# Reading substitutions in a minibinder for a glycosyltransferase

The target is D-inositol-3-phosphate glycosyltransferase from *Sulfuracidifex tepidarius*.

Target sequence: MAEIYRASKVFLYTSKLEAFPLPPLEAMASGTAVVSTDNIGIREYGLHRYNCLLDTQHNEINLSRYTLELLNNEDFRLKLVRNGLSTVQKYSWNVIVENWMKMLEEITNDFNKNIRI

Starting binder: SDAERARRQEQTLEFLAQLISFAFDLEKGVERITGNEDVDVEFSAIIRYDEEKVEILSVEAGFEIVDNN

Predicted starting complex, target first:
Amino acid sequence: MAEIYRASKVFLYTSKLEAFPLPPLEAMASGTAVVSTDNIGIREYGLHRYNCLLDTQHNEINLSRYTLELLNNEDFRLKLVRNGLSTVQKYSWNVIVENWMKMLEEITNDFNKNIRI
Amino acid sequence: SDAERARRQEQTLEFLAQLISFAFDLEKGVERITGNEDVDVEFSAIIRYDEEKVEILSVEAGFEIVDNN
Repeated sequence: MAEIYRASKVFLYTSKLEAFPLPPLEAMASGTAVVSTDNIGIREYGLHRYNCLLDTQHNEINLSRYTLELLNNEDFRLKLVRNGLSTVQKYSWNVIVENWMKMLEEITNDFNKNIRI
Repeated sequence: SDAERARRQEQTLEFLAQLISFAFDLEKGVERITGNEDVDVEFSAIIRYDEEKVEILSVEAGFEIVDNN
């Protein structure tokens, strides 16, 4: 527990265009602060300066400065981490899997009805 | 010292910028090979700062050709 708080850890992600990028969400779930290009899809859950830092210009200097900002500012980094964990709860793997299983049950039930066995 | 700390932070910034620029250069390289198709390089790194030392814990990269039609 204390060792985690002493180490600065940042997940840096670059991508031009995504539909729904899972790697930054997984980083949030692991308690890691996120710096990313604004690849459109990340906006489904990412909000600049709330749970991540996003660079709309896809610029290596901007991304580097964001990364260094989080490495040097523990309070701000931990704020993003906590907000990221809260964000992930909306996309909890247990909730996602449960909804996925429920959807499969509906498809299976419809299939059984249609085959009339 | 403050001066030494500032110099190390500048070196860290330059290193990070070079790392990210490498990811962007991969996009350009693949575009040249494929003849002007848009390429998206997905790059990620986990970076740790411990006692003023930068550690790269992981680096991952992949790419795909993006259809702009």

Every structure and binding outcome here is computed, not measured.

## Round 1

Binder Ala17 makes a backbone hydrogen bond with target Ser64, and Ile20 packs against target Leu12, Glu60, Leu63 and Ser64. Suppose A17Q+I20K were introduced. What would happen to binding?

Prediction: It would probably weaken greatly. No reliable pose emerges, perhaps because lysine puts a charge against two leucines. The starting design remains the parent.

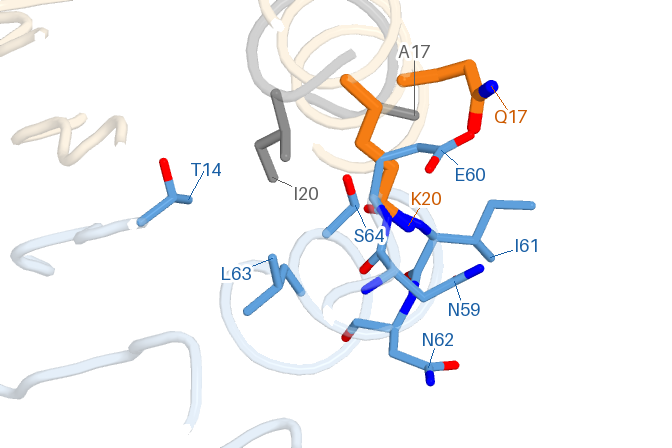
A17Q+I20K overlaid on the parent's pose near target Glu60, Leu63 and Ser64, with old side chains gray, new ones orange and target residues blue. These views use one predicted model apiece and draw its polar contacts as dashes; the text counts only contacts that most of the models share.

## Round 2

Binder Glu42 hydrogen-bonds to target Tyr13 but lies near the like-charged target Glu18, while Glu52 has no lasting contact. Does A17I+E42P+E52D make the association less stable?

Prediction: No, it becomes more stable. Ile17 reaches target Ile61, and Pro42 rests on target Tyr13 and Ser15. Added hydrophobic contact and reduced repulsion may both help. This variant becomes the parent.

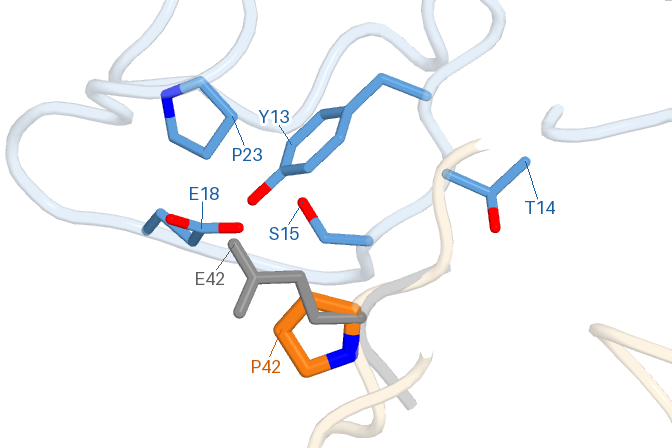
E42P beside target Tyr13, Ser15 and Glu18.

## Round 3

Binder Leu13 lies against target Ser64, Arg65 and Leu68, while Asn68 makes no regular contact. Would L13N+N68I be a gain or a loss for binding?

Prediction: A loss. Asn13 hydrogen-bonds to target Ser64 but leaves Arg65, and the backbone bonds from binder residues 16 and 17 to Ser64 disappear. A polar bond seems a poor trade for leucine's packing.

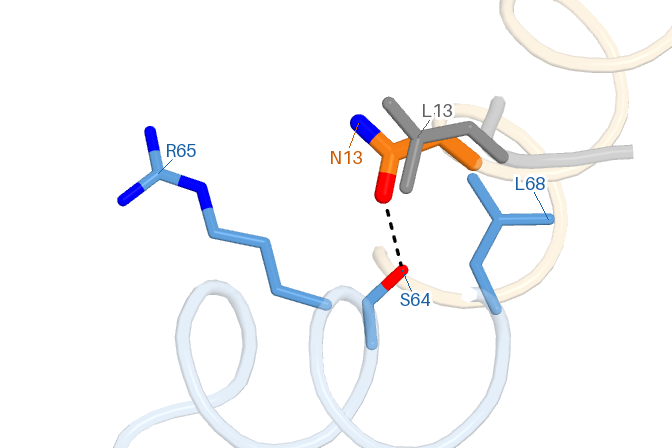
L13N beside target Ser64, Arg65 and Leu68.

## Round 4

Binder Phe24 covers target Thr14, His58, Asn59 and Glu60, and Asp40 hydrogen-bonds to the backbone of target Lys16 and Leu17. Suppose both changed along with Leu13, in L13F+F24Y+D40Y. How would binding respond?

Prediction: It would probably fall sharply. The model cannot place the binder with confidence. Three larger side chains may crowd the interface, though none can be blamed alone.

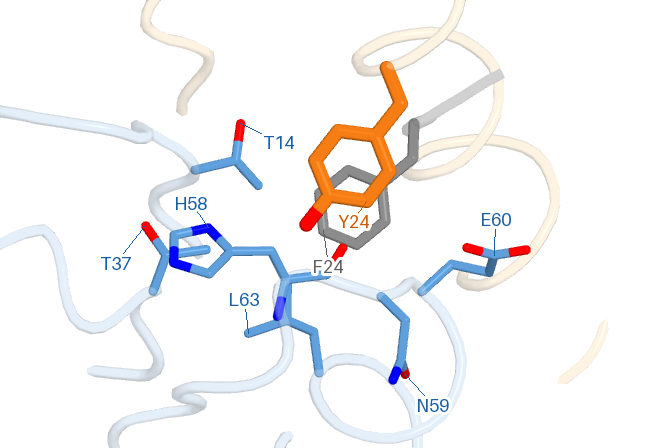
F24Y beside target Thr14, His58, Asn59 and Glu60.

## Round 5

Binder Leu16 touches target Ser64, Thr67 and Leu68, between the contacts of Leu13 and Ile20, and Val39 makes a backbone bond with target Lys16. Does L13I+L16W+I20Y+V39I destabilize the association?

Prediction: Yes, severely. No dependable pose is found. Two bulky rings may keep the binder's helix from settling against the target's.

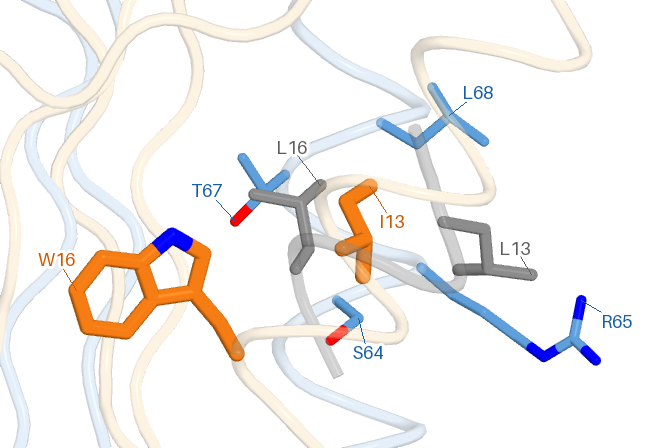
L13I and L16W overlaid on the parent's pose near target Ser64, Thr67 and Leu68.

## Round 6

Binder Phe43 and Ile47 pair backbone to backbone with target Thr14 and Val10, and Ile47 also touches target Leu12. Would F43I+I47E be a gain or a loss?

Prediction: A large loss, with the binder's placement uncertain. Glutamate can still make backbone bonds, but its charge probably suits these hydrophobic surroundings poorly.

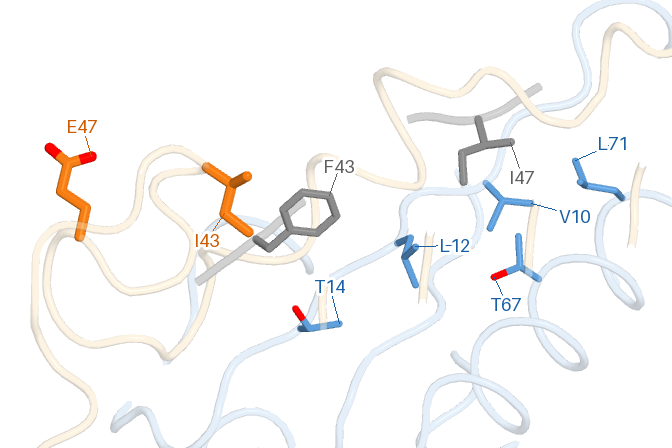
F43I+I47E overlaid on the parent's pose near target Val10, Leu12 and Thr14.

## Round 7

Binder Ser44 rests on target Phe11 and Tyr13. Suppose it changed together with the interface residues Leu16, Phe24 and Asp40, in L16A+F24L+D40S+S44G. What would happen to binding?

Prediction: It would likely weaken greatly. No convincing complex forms. All four side chains shrink, presumably sacrificing packing, and glycine may also loosen the strand.

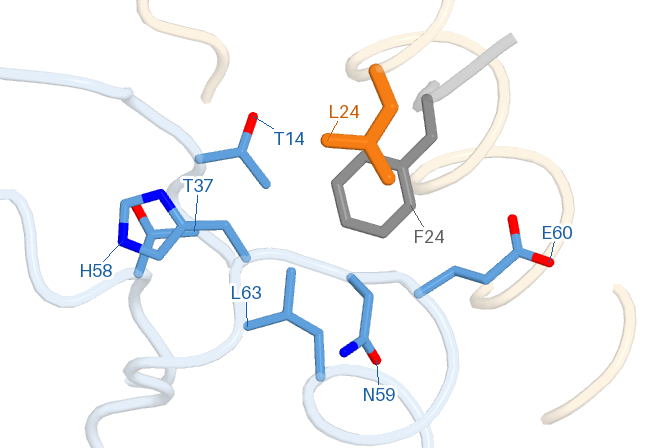
F24L beside target Thr14, His58 and Glu60.

## Round 8

Binder Leu16, Ile17 and Ile20 surround target Ser64, and Leu57 touches target Lys9. Does L16M+I17A+I20T+L57I make the association less stable?

Prediction: Yes, much less stable. The pose is unresolved. Trimming positions 17 and 20 together may remove too much hydrophobic surface, but no substitution is tested alone.

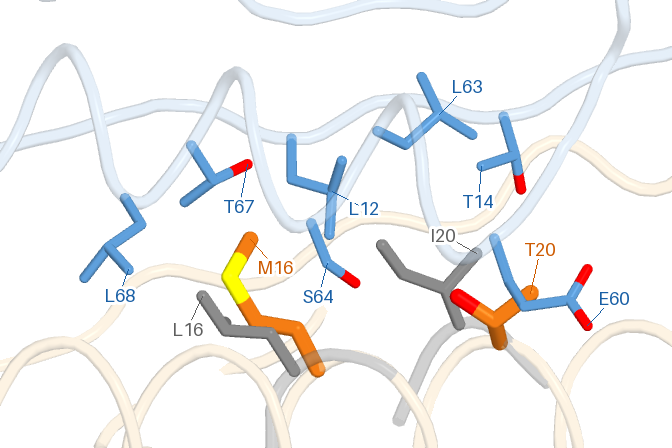
L16M and I20T overlaid on the parent's pose near target Leu63, Ser64 and Thr67.

## Round 9

Binder Glu27 lies against target Lys16. Would E27Q be a gain or a loss?

Prediction: A gain. Gln27 keeps that contact, binder Ile47 reaches target Leu71, and Val39 loses its backbone bond to target Lys16. The lone substitution earns the credit, though the contacts do not explain why removing an acid beside a lysine helps. This variant is the new parent.

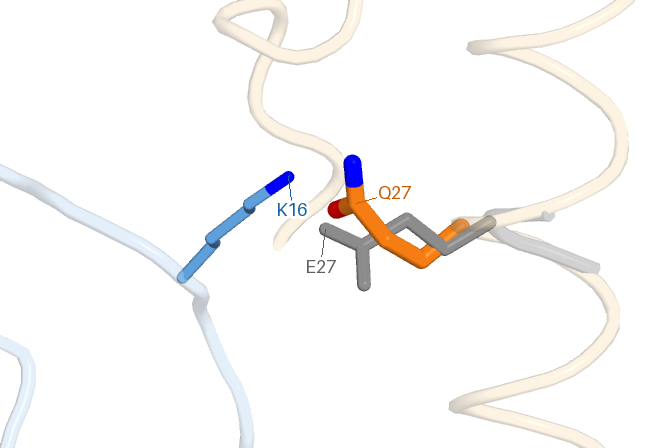
E27Q beside target Lys16.

## Round 10

Binder Pro42 and Ser44 both touch target Tyr13, and Ser44 also meets target Phe11. Suppose P42K+S44R were introduced. How would binding fare?

Prediction: It would probably weaken greatly. Lys42 forms a salt bridge with target Glu18 but leaves Tyr13, while Arg44 keeps both aromatic neighbors. An exposed ion pair may not repay the loss of proline's packing and rigidity, and arginine may carry its own cost.

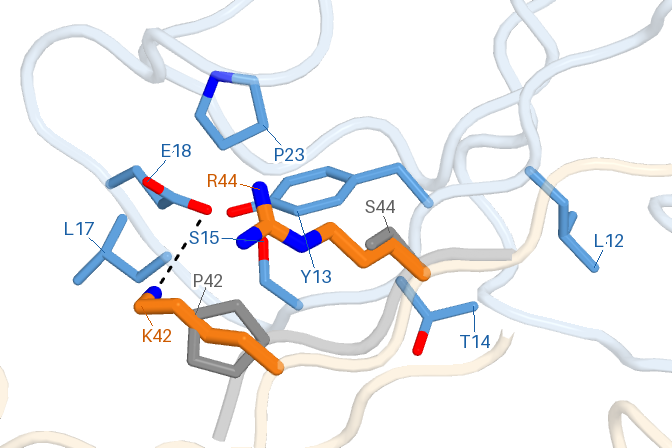
P42K+S44R near target Tyr13, Ser15 and Glu18.

## Round 11

Binder Ile20 sits against target Leu12, Glu60, Leu63 and Ser64, Ser21 grazes target Glu60, and Asp38 and Ala61 lack lasting contacts. Does I20T+S21R+D38N+A61V destabilize the association?

Prediction: No, it becomes more stable. Thr20 gives up target Leu12 but hydrogen-bonds to Ser64, and Arg21 forms a salt bridge with target Glu60. These polar matches plausibly help, and threonine at 20 cannot by itself account for Round 8. All four substitutions pass into the parent.

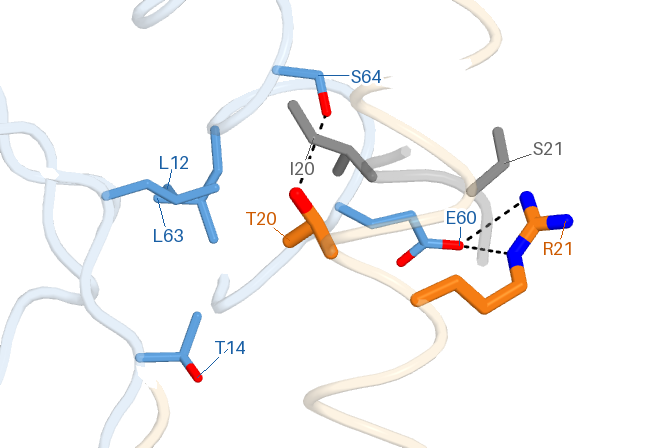
I20T and S21R beside target Glu60, Leu63 and Ser64.

## Round 12

Binder Val54, in a loop, and Phe63, in the second strand, have no regular target contacts. Would V54P+F63V be a gain or a loss?

Prediction: A gain. Neither new residue engages the target, although binder Tyr49 now packs against target Asn72. The contacts offer no clear explanation, so the effect may act through the binder's fold. This variant becomes the parent.

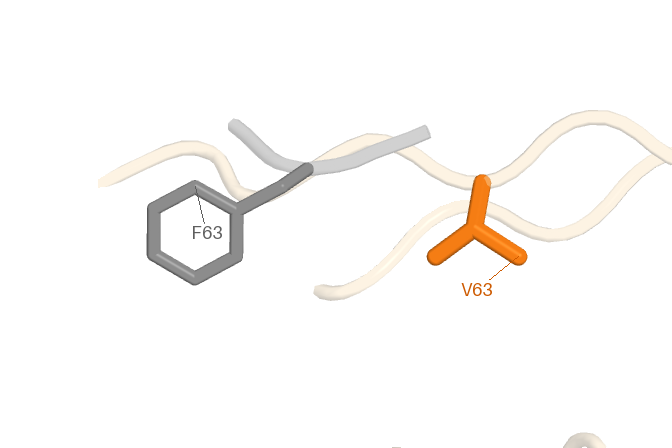
F63V in an overlay of the two binders, with no target residue near enough to draw.

## Round 13

Binder Ala23 just brushes target Thr14, and Ala45 pairs with the backbone of target Leu12. Suppose A23V+A45I were introduced. What would happen to binding?

Prediction: It would probably weaken. Val23 and Ile45 now pack against those residues, but binder Ile47 loses target Leu12 and Ser44 loses target Tyr13. The added bulk seems to displace existing contacts.

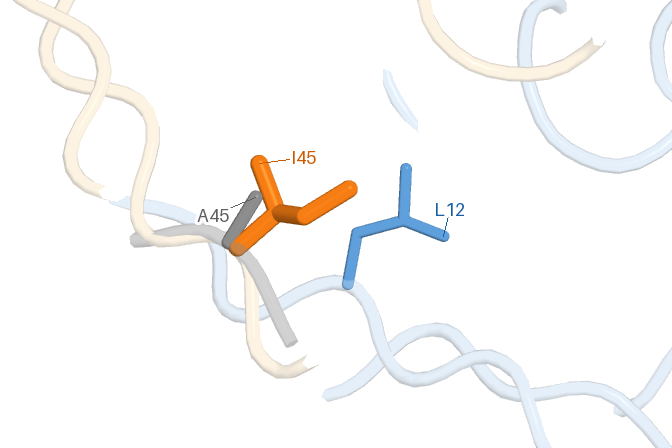
A45I beside target Leu12.

## Round 14

Binder Leu13 and Leu16 share target Ser64 and Leu68, and Phe43 pairs with target Thr14. Does L13Q+L16F+F43H make the association less stable?

Prediction: Yes, far less stable. Gln13 retains only target Leu68, which Phe16 no longer touches, while His43 preserves the backbone pairing. The two leucines probably fit this helix better.

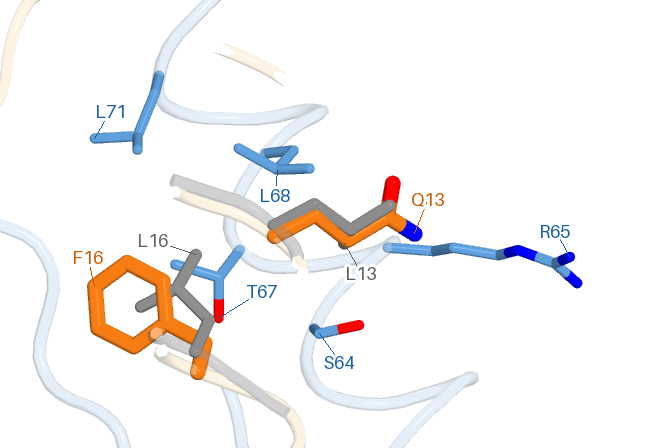
L13Q and L16F beside target Ser64, Thr67 and Leu68.

## Round 15

Binder Ile17 packs against target Ile61, Glu51 skims the target near Arg6 and Arg77, and Gln18 and Val66 have no stable contacts. Would I17R+Q18E+E51G+V66I be a gain or a loss?

Prediction: A loss. Arg17 touches target Ser64 but not Ile61, and Gly51 falls out of contact, although Ile66 reaches target Leu17. Losing the isoleucine pairing is one plausible cause.

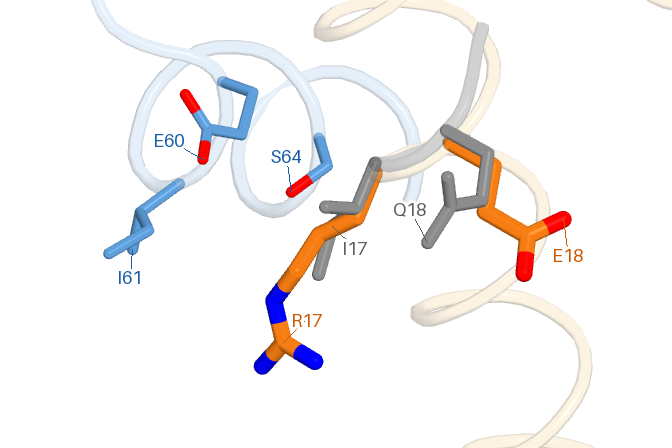
I17R and Q18E near target Glu60, Ile61 and Ser64.

## Round 16

Binder Arg21 rests on target Glu60, Phe24 spans a patch including target Thr14, Thr37, His58 and Leu63, and Ile47 touches target Leu12 and Leu71. Suppose R21Q+F24V+I47L were introduced. How would binding respond?

Prediction: It would likely weaken. Gln21 only grazes target Glu60, Val24 keeps Glu60 alone, and Leu47 retains just its backbone pairing. Lost packing is the probable reason.

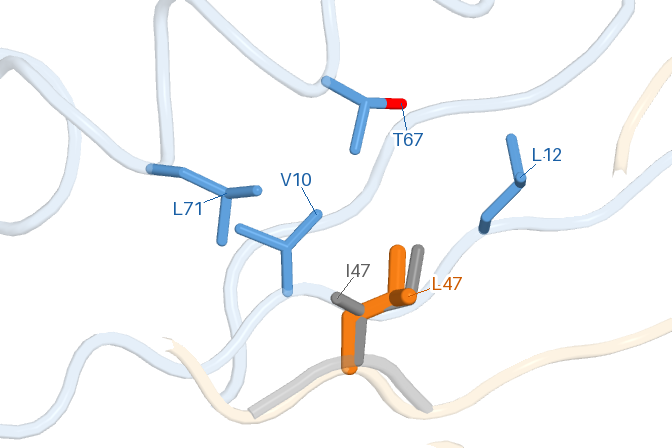
I47L near target Val10, Leu12 and Leu71.

## What the predictions favor

The best design comes from Round 12 and carries A17I+I20T+S21R+E27Q+D38N+E42P+E52D+V54P+A61V+F63V. It has a confidently modeled interface and is predicted to bind far better than the start.

Final binder: SDAERARRQEQTLEFLIQLTRFAFDLQKGVERITGNENVDVPFSAIIRYDEDKPEILSVEVGVEIVDNN

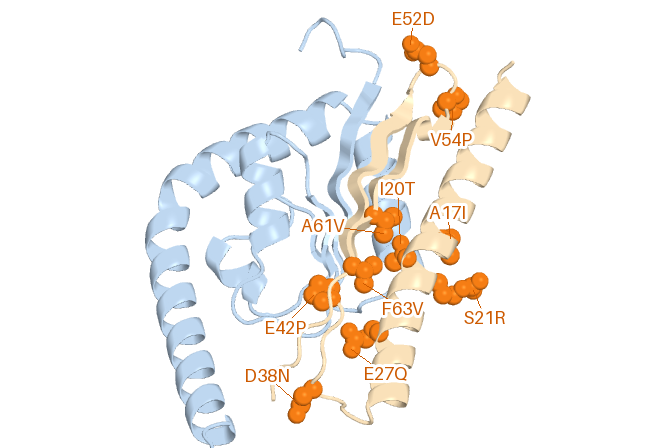
The final complex, with the target pale blue, the binder pale orange and substituted side chains as orange spheres.

The predictions favor a binder strand whose residues 43, 45, 47 and 49 pair with target Thr14, Leu12, Val10 and Ser8. Along it they prefer small residues at 44 and 45 and isoleucine at 47, with proline just before it at 42.

On the binder's helix, they favor leucines at 13 and 16 against target Ser64 and Leu68, isoleucine at 17 against target Ile61, and phenylalanine at 24 over the patch around target His58. Compact threonine at 20 and arginine at 21 suit target Glu60, and neutral glutamine at 27 is preferred beside target Lys16.

Most of these preferences are inferred from grouped substitutions. Together they argue against enlarging snug side chains, shrinking the main hydrophobic anchors, putting charge against nonpolar patches, or giving up packing for a single polar bond.